The target was a PIN domain-containing protein from unclassified Candidatus Omnitrophota.

Target sequence: MRKLFIDINMILDVALARESHLKSSQKILSHIETKKAVGYISAISCATIYYFIQKEGSHRKALSYIRDLLELLSVVEVNKKTFERAFELEAKDFEDNIQMACAEVCQADYIITRDPVDYKNSPIPAMSPAEYLATLIV

Starting binder sequence: MSEDDRLERALLESLYRIMKEVVEEFGDEETEELLRRFEEAVENGDADGAFEAFRRFLREVGKR

The two are predicted to dock like this:
């Protein structure tokens, strides 16, 4: 079973109904729900998703969404070792280095992100949602 | 305390533990100040302030 580390922007696209990659992202979440893949998210992303949904909607809606995510995805712990590793990585933004470090910790097969170029230097290969789904068609 | 309040508190507590551990190992005067701002915001029920302090904290750490 494949292990997928989910970038925060893929989750936000679904949660906020952003049109880019929406269908592909929803299919990946469905695969995780039906146990065709295992999905991971960082503890920092979990809290950040709460914050952004709460800002656009309501406190209650944001918490309900986080509960659903926690039942669907496994949370990767973030600690000082995560930051030590992130200092060694070379993404555009430091937050992406933290994501890469977390993807390593959970031994993900892929990072799923709307912008794989942001992860071009990642030790864990990155794919868009559509690219990942294409790997399942043989 | 409602289940919703417990979950929000747990999310903020998770960020707080991350910040404390990072400051202990890699901290400087600026990251210590941002941790204090985070603590103060949480105590005052200012979730927006807490998340802003955390986001600034990540940017400061990343300047290393």
């Amino acid at each position: 079973m494949r292990k997928l580390f989910i970038d925060i922007n893929m989750i936000l696209d679904v949660a906020l109904a952003r049109e880019s990659h929406l269908k592909s992202s929803q299919k990946i979440l469905s695969h995780i729900e039906t146990k065709k893949a295992v999905g991971y998210i960082s503890a920092i992303s979990c809290a950040t998703i709460y914050y952004f949904i709460q800002k656009e909607g309501s406190h209650r809606k944001a918490l309900s969404y986080i509960r659903d995510l926690l039942e669907l995805l496994s949370v990767v712990e973030v600690n000082k070792k995560t930051f030590e590793r992130a200092f060694e990585l070379e993404a555009k933004d430091f937050e992406d280095n933290i994501q890469m470090a977390c993807a390593e910790v959970c031994q993900a097969d892929y990072i799923i992100t709307r912008d794989p170029v942001d992860y071009k230097n990642s030790p864990i290969p990155a794919m868009s949602p559509a690219e990942y789904l294409a790997t399942l068609i043989v | 305390m409602s289940e919703d309040d417990r979950l929000e508190r747990a999310l903020l507590e998770s960020l707080y533990r991350i910040m404390k551990e990072v400051v202990e190992e890699f901290g400087d005067e600026e990251t210590e100040e941002l941790l204090r701002r985070f603590e103060e915001a949480v105590e005052n029920g200012d979730a927006d302030g807490a998340f802003e302090a955390f986001r600034r904290f990540l940017r400061e750490v990343g300047k290393r």

All structures and outcomes described here were predicted by computation and judged at the binding interface, not measured.

The first design carried the binder replacement Tyr16Gln, and predicted binding was stronger. Neither side chain at this position in helix 1 made a lasting contact with the target. Binder Glu21 gained a hydrogen bond to the backbone of target Lys80, so the benefit may have been indirect. This design became the template, the sequence in which further replacements were made.

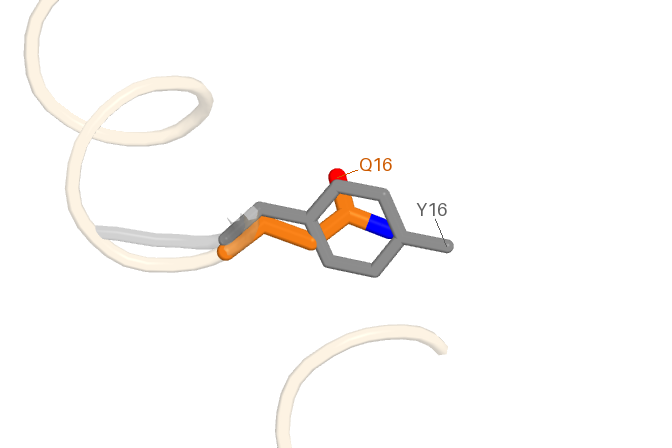
Tyr16Gln is shown with the old side chain in gray and the new one in orange; target residues, blue in close-ups, are too distant to appear here. Dashes in these pictures mark polar contacts in a single prediction; a bond that most other predictions lack is treated as absent in the text.

Phe26Tyr, also in helix 1, weakened predicted binding. The phenylalanine had rested against target Lys80, Glu84 and Phe87. Tyrosine kept the latter two contacts and formed a hydrogen bond to Glu84, but lost Lys80. A hydroxyl group must shed water to enter an interface, and the new bond may not have repaid that cost and the lost packing. Phe26 was retained.

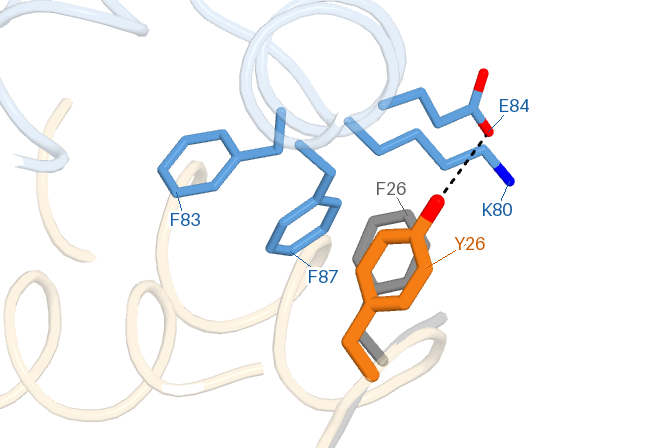
Phe26Tyr is shown with target Lys80, Phe83, Glu84 and Phe87.

With Glu21Ser, predicted binding was much weaker. From helix 1, the glutamate had lain against target Asn79 and hydrogen-bonded to the backbone of Lys80, whereas serine only grazed Lys80. Serine can form hydrogen bonds, but it was probably too short to make this one. The template kept Glu21.

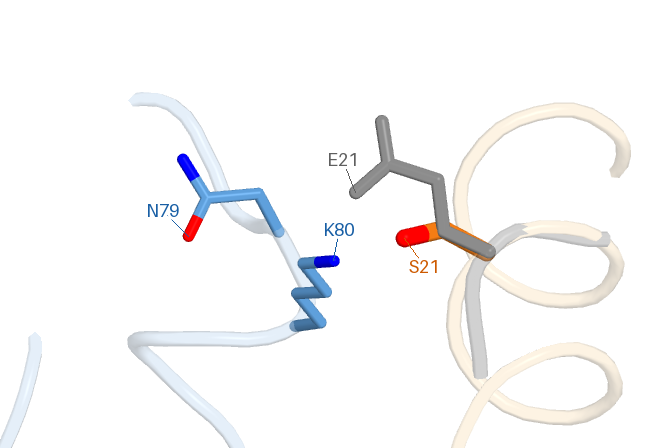
Glu21Ser is shown beside target Asn79 and Lys80.

The double replacement Glu8Leu/Leu58Ile strengthened predicted binding. In helix 1, Leu8 gave up the glutamate's hydrogen bond to target Tyr50, but still packed against Tyr50 and His59 and also reached Leu63. In helix 3, Ile58 kept contact with target Phe83 and Glu95 and added Ile98. Elsewhere, binder Asp48 and Glu52 gained hydrogen bonds to target Gln54 and Tyr51, respectively, and binder Arg55 settled against Tyr51. Broader nonpolar packing was a plausible cause, although neither replacement could be credited separately. This design became the template.

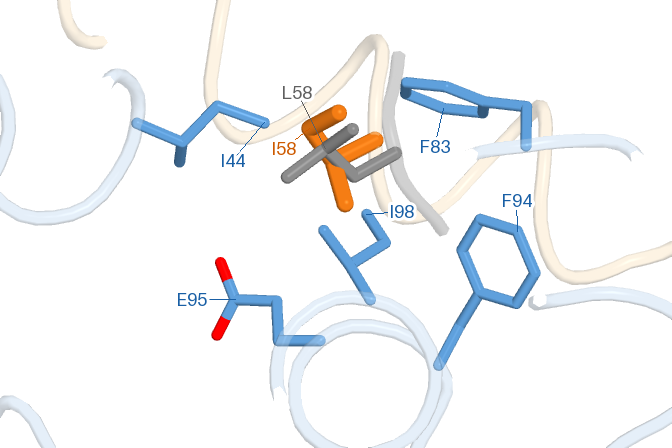
Leu58Ile is shown among target Ile44, Phe83, Phe94, Glu95 and Ile98.

Glu21Asp left predicted binding about the same. Aspartate preserved the hydrogen bond to the backbone of target Lys80 and leaned on that residue instead of Asn79, while binder Leu11 lost contact with target Cys46. Set beside the serine result, this suggested that a carboxylate of either length could serve here. The replacement was not carried forward.

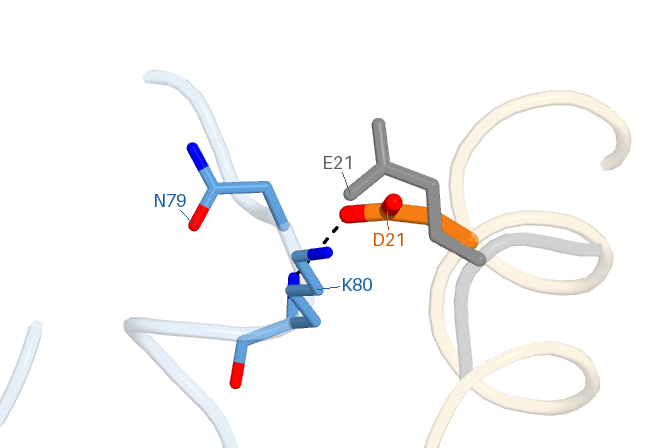
Glu21Asp is shown with target Asn79 and Lys80.

Predicted binding fell with Asp48Glu, in helix 3. The aspartate had hydrogen-bonded to target Gln54, but glutamate merely brushed Tyr51, Gln54 and Lys55. Binder Leu11 also parted from target Cys46 and Tyr50, and binder Glu21 lost its bond to target Lys80. Since the charge was unchanged, the extra methylene group probably put the carboxylate out of position. Asp48 stayed.

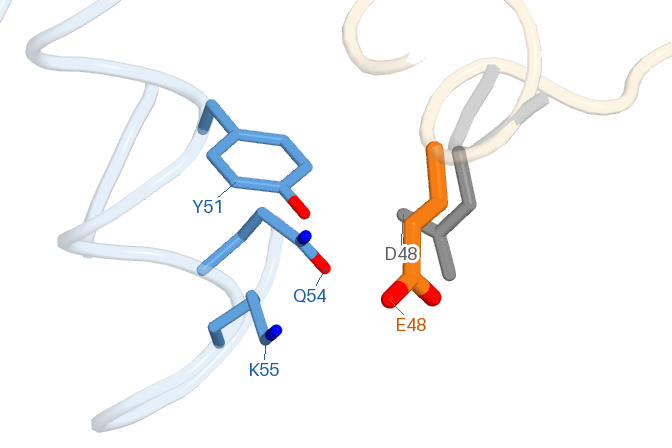
Asp48Glu is shown near target Tyr51, Gln54 and Lys55.

Glu25Asp/Asp48Glu gave weaker predicted binding than the template and was set aside. In helix 1, Asp25 behaved like the glutamate before it, forming a salt bridge with target Lys80 while lying near the like charge of Glu84. Glu48 again lacked the bond to target Gln54, and binder Leu11 and Glu21 lost their packing against target Cys46 and Asn79, respectively. Asp48Glu alone could have accounted for the decline.

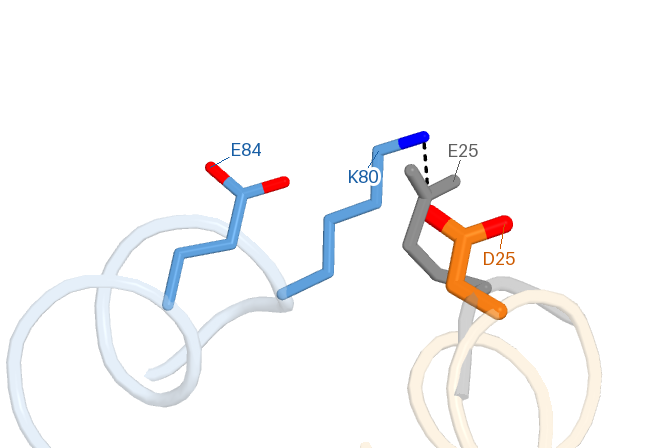
Glu25Asp is shown with target Lys80 and Glu84.

In the design Phe26Tyr/Asp48Glu, predicted binding was much weaker. Of the four target residues that Phe26 touched in this template, tyrosine kept Glu84 and Phe87 but lost Lys80 and Phe83. The bond from position 48 to target Gln54 disappeared, as did some packing by binder Leu11 and Glu21. Each replacement had been unfavorable alone, and their costs appeared to accumulate. Neither was kept.

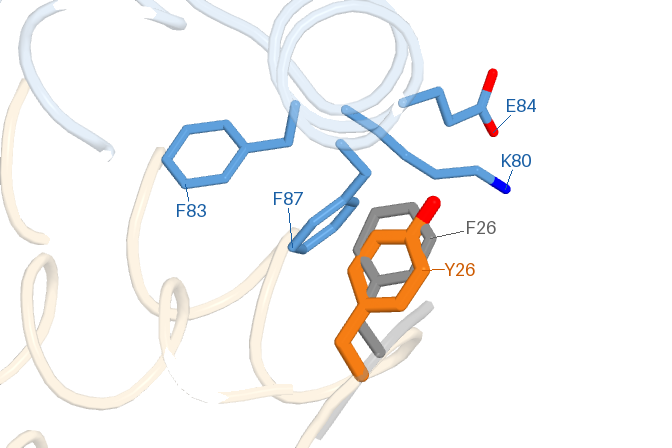
Phe26Tyr is shown against target Lys80, Phe83, Glu84 and Phe87.

Glu3Pro/Asp48Glu weakened predicted binding. Early in helix 1, Glu3 had made only glancing contact with target Arg67, and proline had no regular partner. Glu48 once more missed the bond to target Gln54, and binder Leu11 lost target Cys46 and Tyr50. The resemblance to Asp48Glu alone suggested that proline had little effect so near the chain's beginning. The template stood.

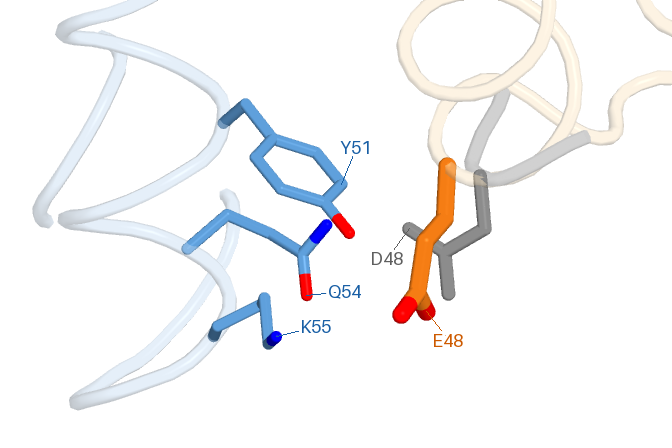
Asp48Glu is shown alongside target Tyr51, Gln54 and Lys55.

Predicted binding was essentially unchanged by Asp28Thr/Glu33Arg. Position 28 lay in a binder loop and position 33 in helix 2, and neither engaged the target consistently before or after, which probably explained why even a charge reversal was tolerated. The pair was not adopted.

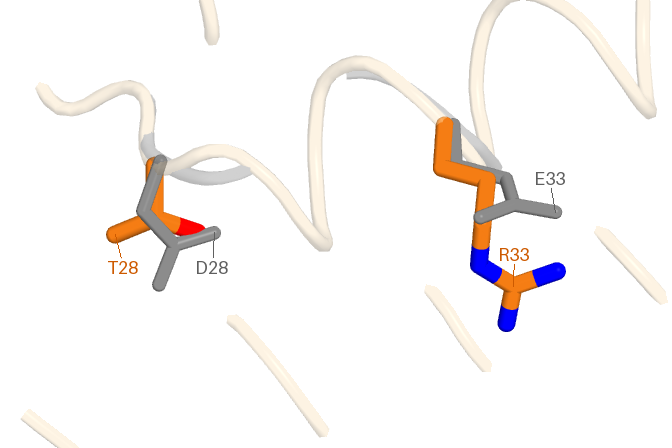
Asp28Thr and Glu33Arg are shown, with no target residue near enough to be drawn.

Phe54Leu/Arg64Tyr made predicted binding far weaker and was discarded. In the template, Phe54 of helix 3 had packed against target Ile44, and the terminal Arg64 against target Phe87. The altered binder could not be placed reliably on the target, so no new contacts could be read. Losing the ring at position 54 may have left a gap, but either replacement could have been responsible.

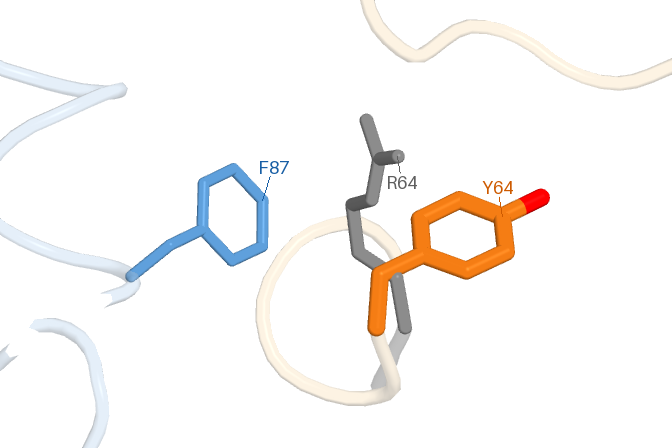
Arg64Tyr is shown with target Phe87.

The next design, Leu8Glu/Arg64Glu, was predicted to bind much more weakly. Glu8 hydrogen-bonded to target Tyr50 and His59 but no longer reached Leu63, and Glu64 scarcely met target Phe87. The contacts of binder Asp48, Glu52 and Arg55 that had arrived with Glu8Leu/Leu58Ile also vanished. The new hydrogen bonds apparently did not offset these losses, though the two replacements could not be assessed separately. The template was retained.

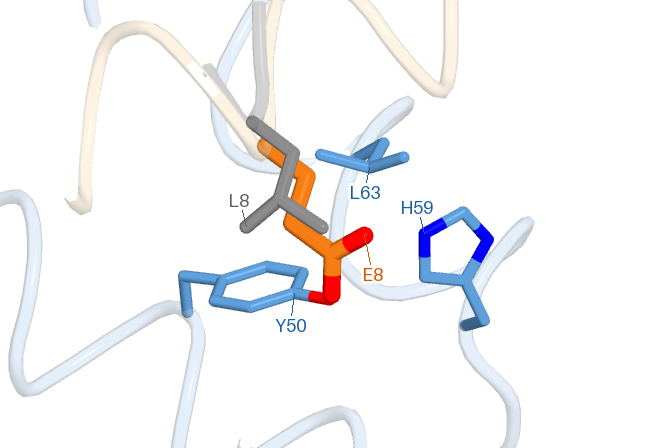
Leu8Glu is shown with target Tyr50, His59 and Leu63.

Leu11Glu/Arg55Met sharply weakened predicted binding. Leu11, in helix 1, had lain against target Cys46 and Tyr50, and Arg55, in helix 3, against target Tyr51 and Phe52. No trustworthy arrangement of the new complex emerged. Burying a charge at the nonpolar site of Leu11 was a plausible cause, but a contribution from Met55 could not be excluded. Both replacements were dropped.

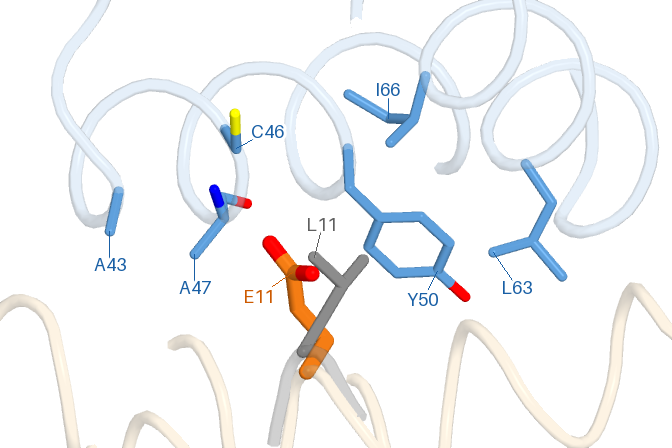
Leu11Glu is shown among target Ala43, Cys46, Ala47, Tyr50, Leu63 and Ile66.

With Glu25Thr/Arg55Phe, predicted binding was stronger. Thr25 gave up the salt bridge to target Lys80, but also removed a negative charge from beside target Glu84. Phe55 kept the arginine's contacts with target Tyr51 and Phe52 and added Thr48. Binder Phe51 and Phe54 now reached Thr48 too, although binder Leu11 lost target Tyr50. Better aromatic packing, relief of repulsion or both may have produced the gain. This design became the template.

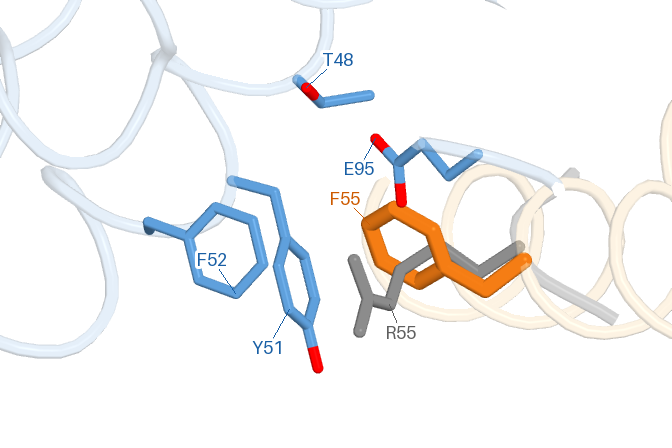
Arg55Phe is shown with target Thr48, Tyr51, Phe52 and Glu95.

Glu3Tyr/Asp5Leu, in helix 1, led to weaker predicted binding. The backbone of Glu3 had hydrogen-bonded to target Arg67 in this template, whereas tyrosine simply packed against it. Leu5 lost the aspartate's faint contact with target His59. Binder Leu11 and Ile18 gained packing, but binder Phe26 left target Phe83, and binder Phe51 and Phe54 left target Thr48. These scattered changes suggested a less favorable seating of the helices, and the pair was not kept.

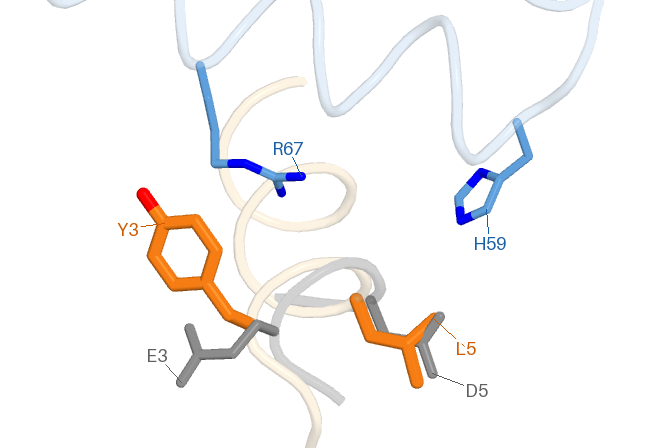
Glu3Tyr and Asp5Leu are shown with target His59 and Arg67.

The single replacement Leu8Asn weakened predicted binding greatly. Leucine had packed against target Tyr50 and Leu63; asparagine hydrogen-bonded to Tyr50 and touched His59 and Leu63. Although binder Leu11 and Thr25 gained packing, binder Glu3 and Leu7 lost their hold on target Arg67, and binder Asp48 lost its bond to target Gln54. Consistent with the glutamate designs, this site seemed to favor nonpolar packing over a hydrogen bond. Leu8 remained.

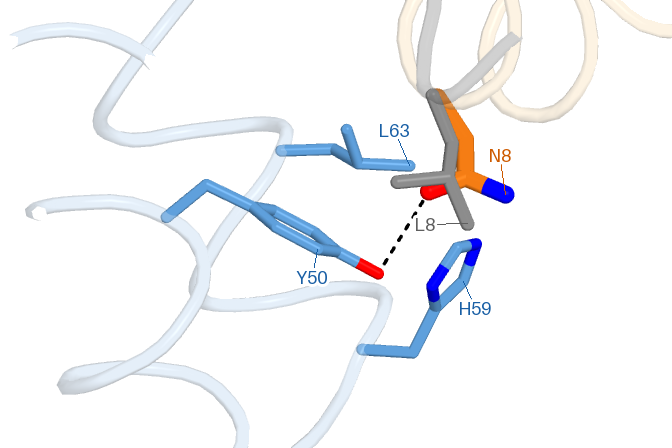
Leu8Asn is shown beside target Tyr50, His59 and Leu63.

For Leu8Tyr/Ile58Ala, predicted binding was far weaker. Tyr8 kept target Tyr50 and Leu63 and added His59, but Ala58 lost target Phe83 and Ile98 and only skimmed Phe94 and Glu95. Helix 1 gained contacts, including a salt bridge from binder Glu3 to target Arg67, while binder Asp48 lost target Gln54, and binder Phe51 and Phe54 lost target Thr48. A cavity left by alanine may have loosened helix 3, although tyrosine was not tested alone. Neither replacement was adopted.

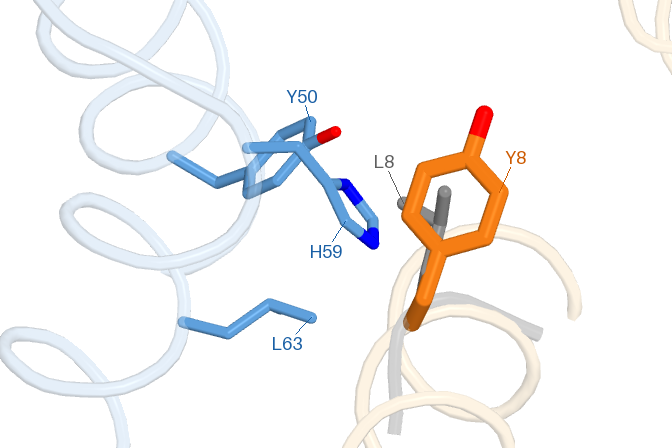
Leu8Tyr is shown against target Tyr50, His59 and Leu63.

The best design therefore carried Glu8Leu/Tyr16Gln/Glu25Thr/Arg55Phe/Leu58Ile. Its predicted binding was much stronger than that of the starting binder, and its interface was modelled with confidence.

Final binder sequence: MSEDDRLLRALLESLQRIMKEVVETFGDEETEELLRRFEEAVENGDADGAFEAFFRFIREVGKR

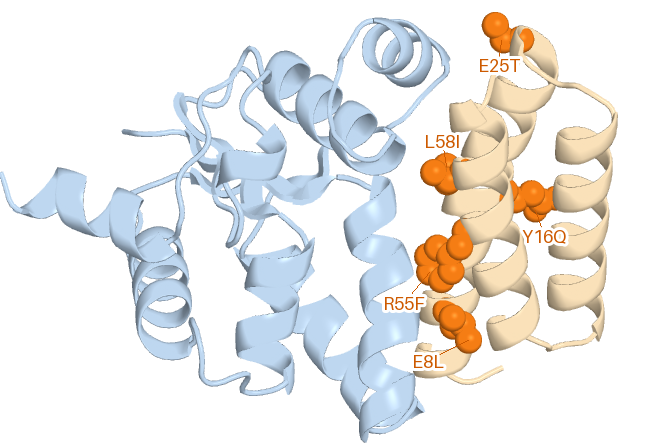
The whole final complex is shown with the target in pale blue, the binder in pale orange and the side chains that differ from the start as orange spheres.

Overall, the predictions favored a largely nonpolar face built from binder helices 1 and 3. On helix 1, Leu7, Leu8, Leu11 and Leu15 covered the target surface around Ala47, Tyr50, Leu63 and Ile66. On helix 3, Phe51, Phe54 and Phe55 gathered around target Thr48 and its neighbors. Binder Ile18, Val22, Phe26, Ile58 and Val61 enclosed target Phe83. Single replacements supported leucine at position 8 and phenylalanine at 26, whereas the case for Thr25, Phe55 and Ile58 rested on paired changes.

Around this face, the predictions favored polar groups of suitable reach: aspartate at binder position 48 for target Gln54, and either acidic residue at 21 for target Asn79 and Lys80. Binder Asp4 formed a salt bridge with target Arg67 but was never varied, and Gln16 was preferred to tyrosine without a direct contact. The predictions argued against asparagine at 8, serine at 21, tyrosine at 26 and glutamate at 48. Less directly, through paired replacements, they also argued against a negative charge at 8 or 11, smaller side chains at 54 or 58, and the loss of Arg64.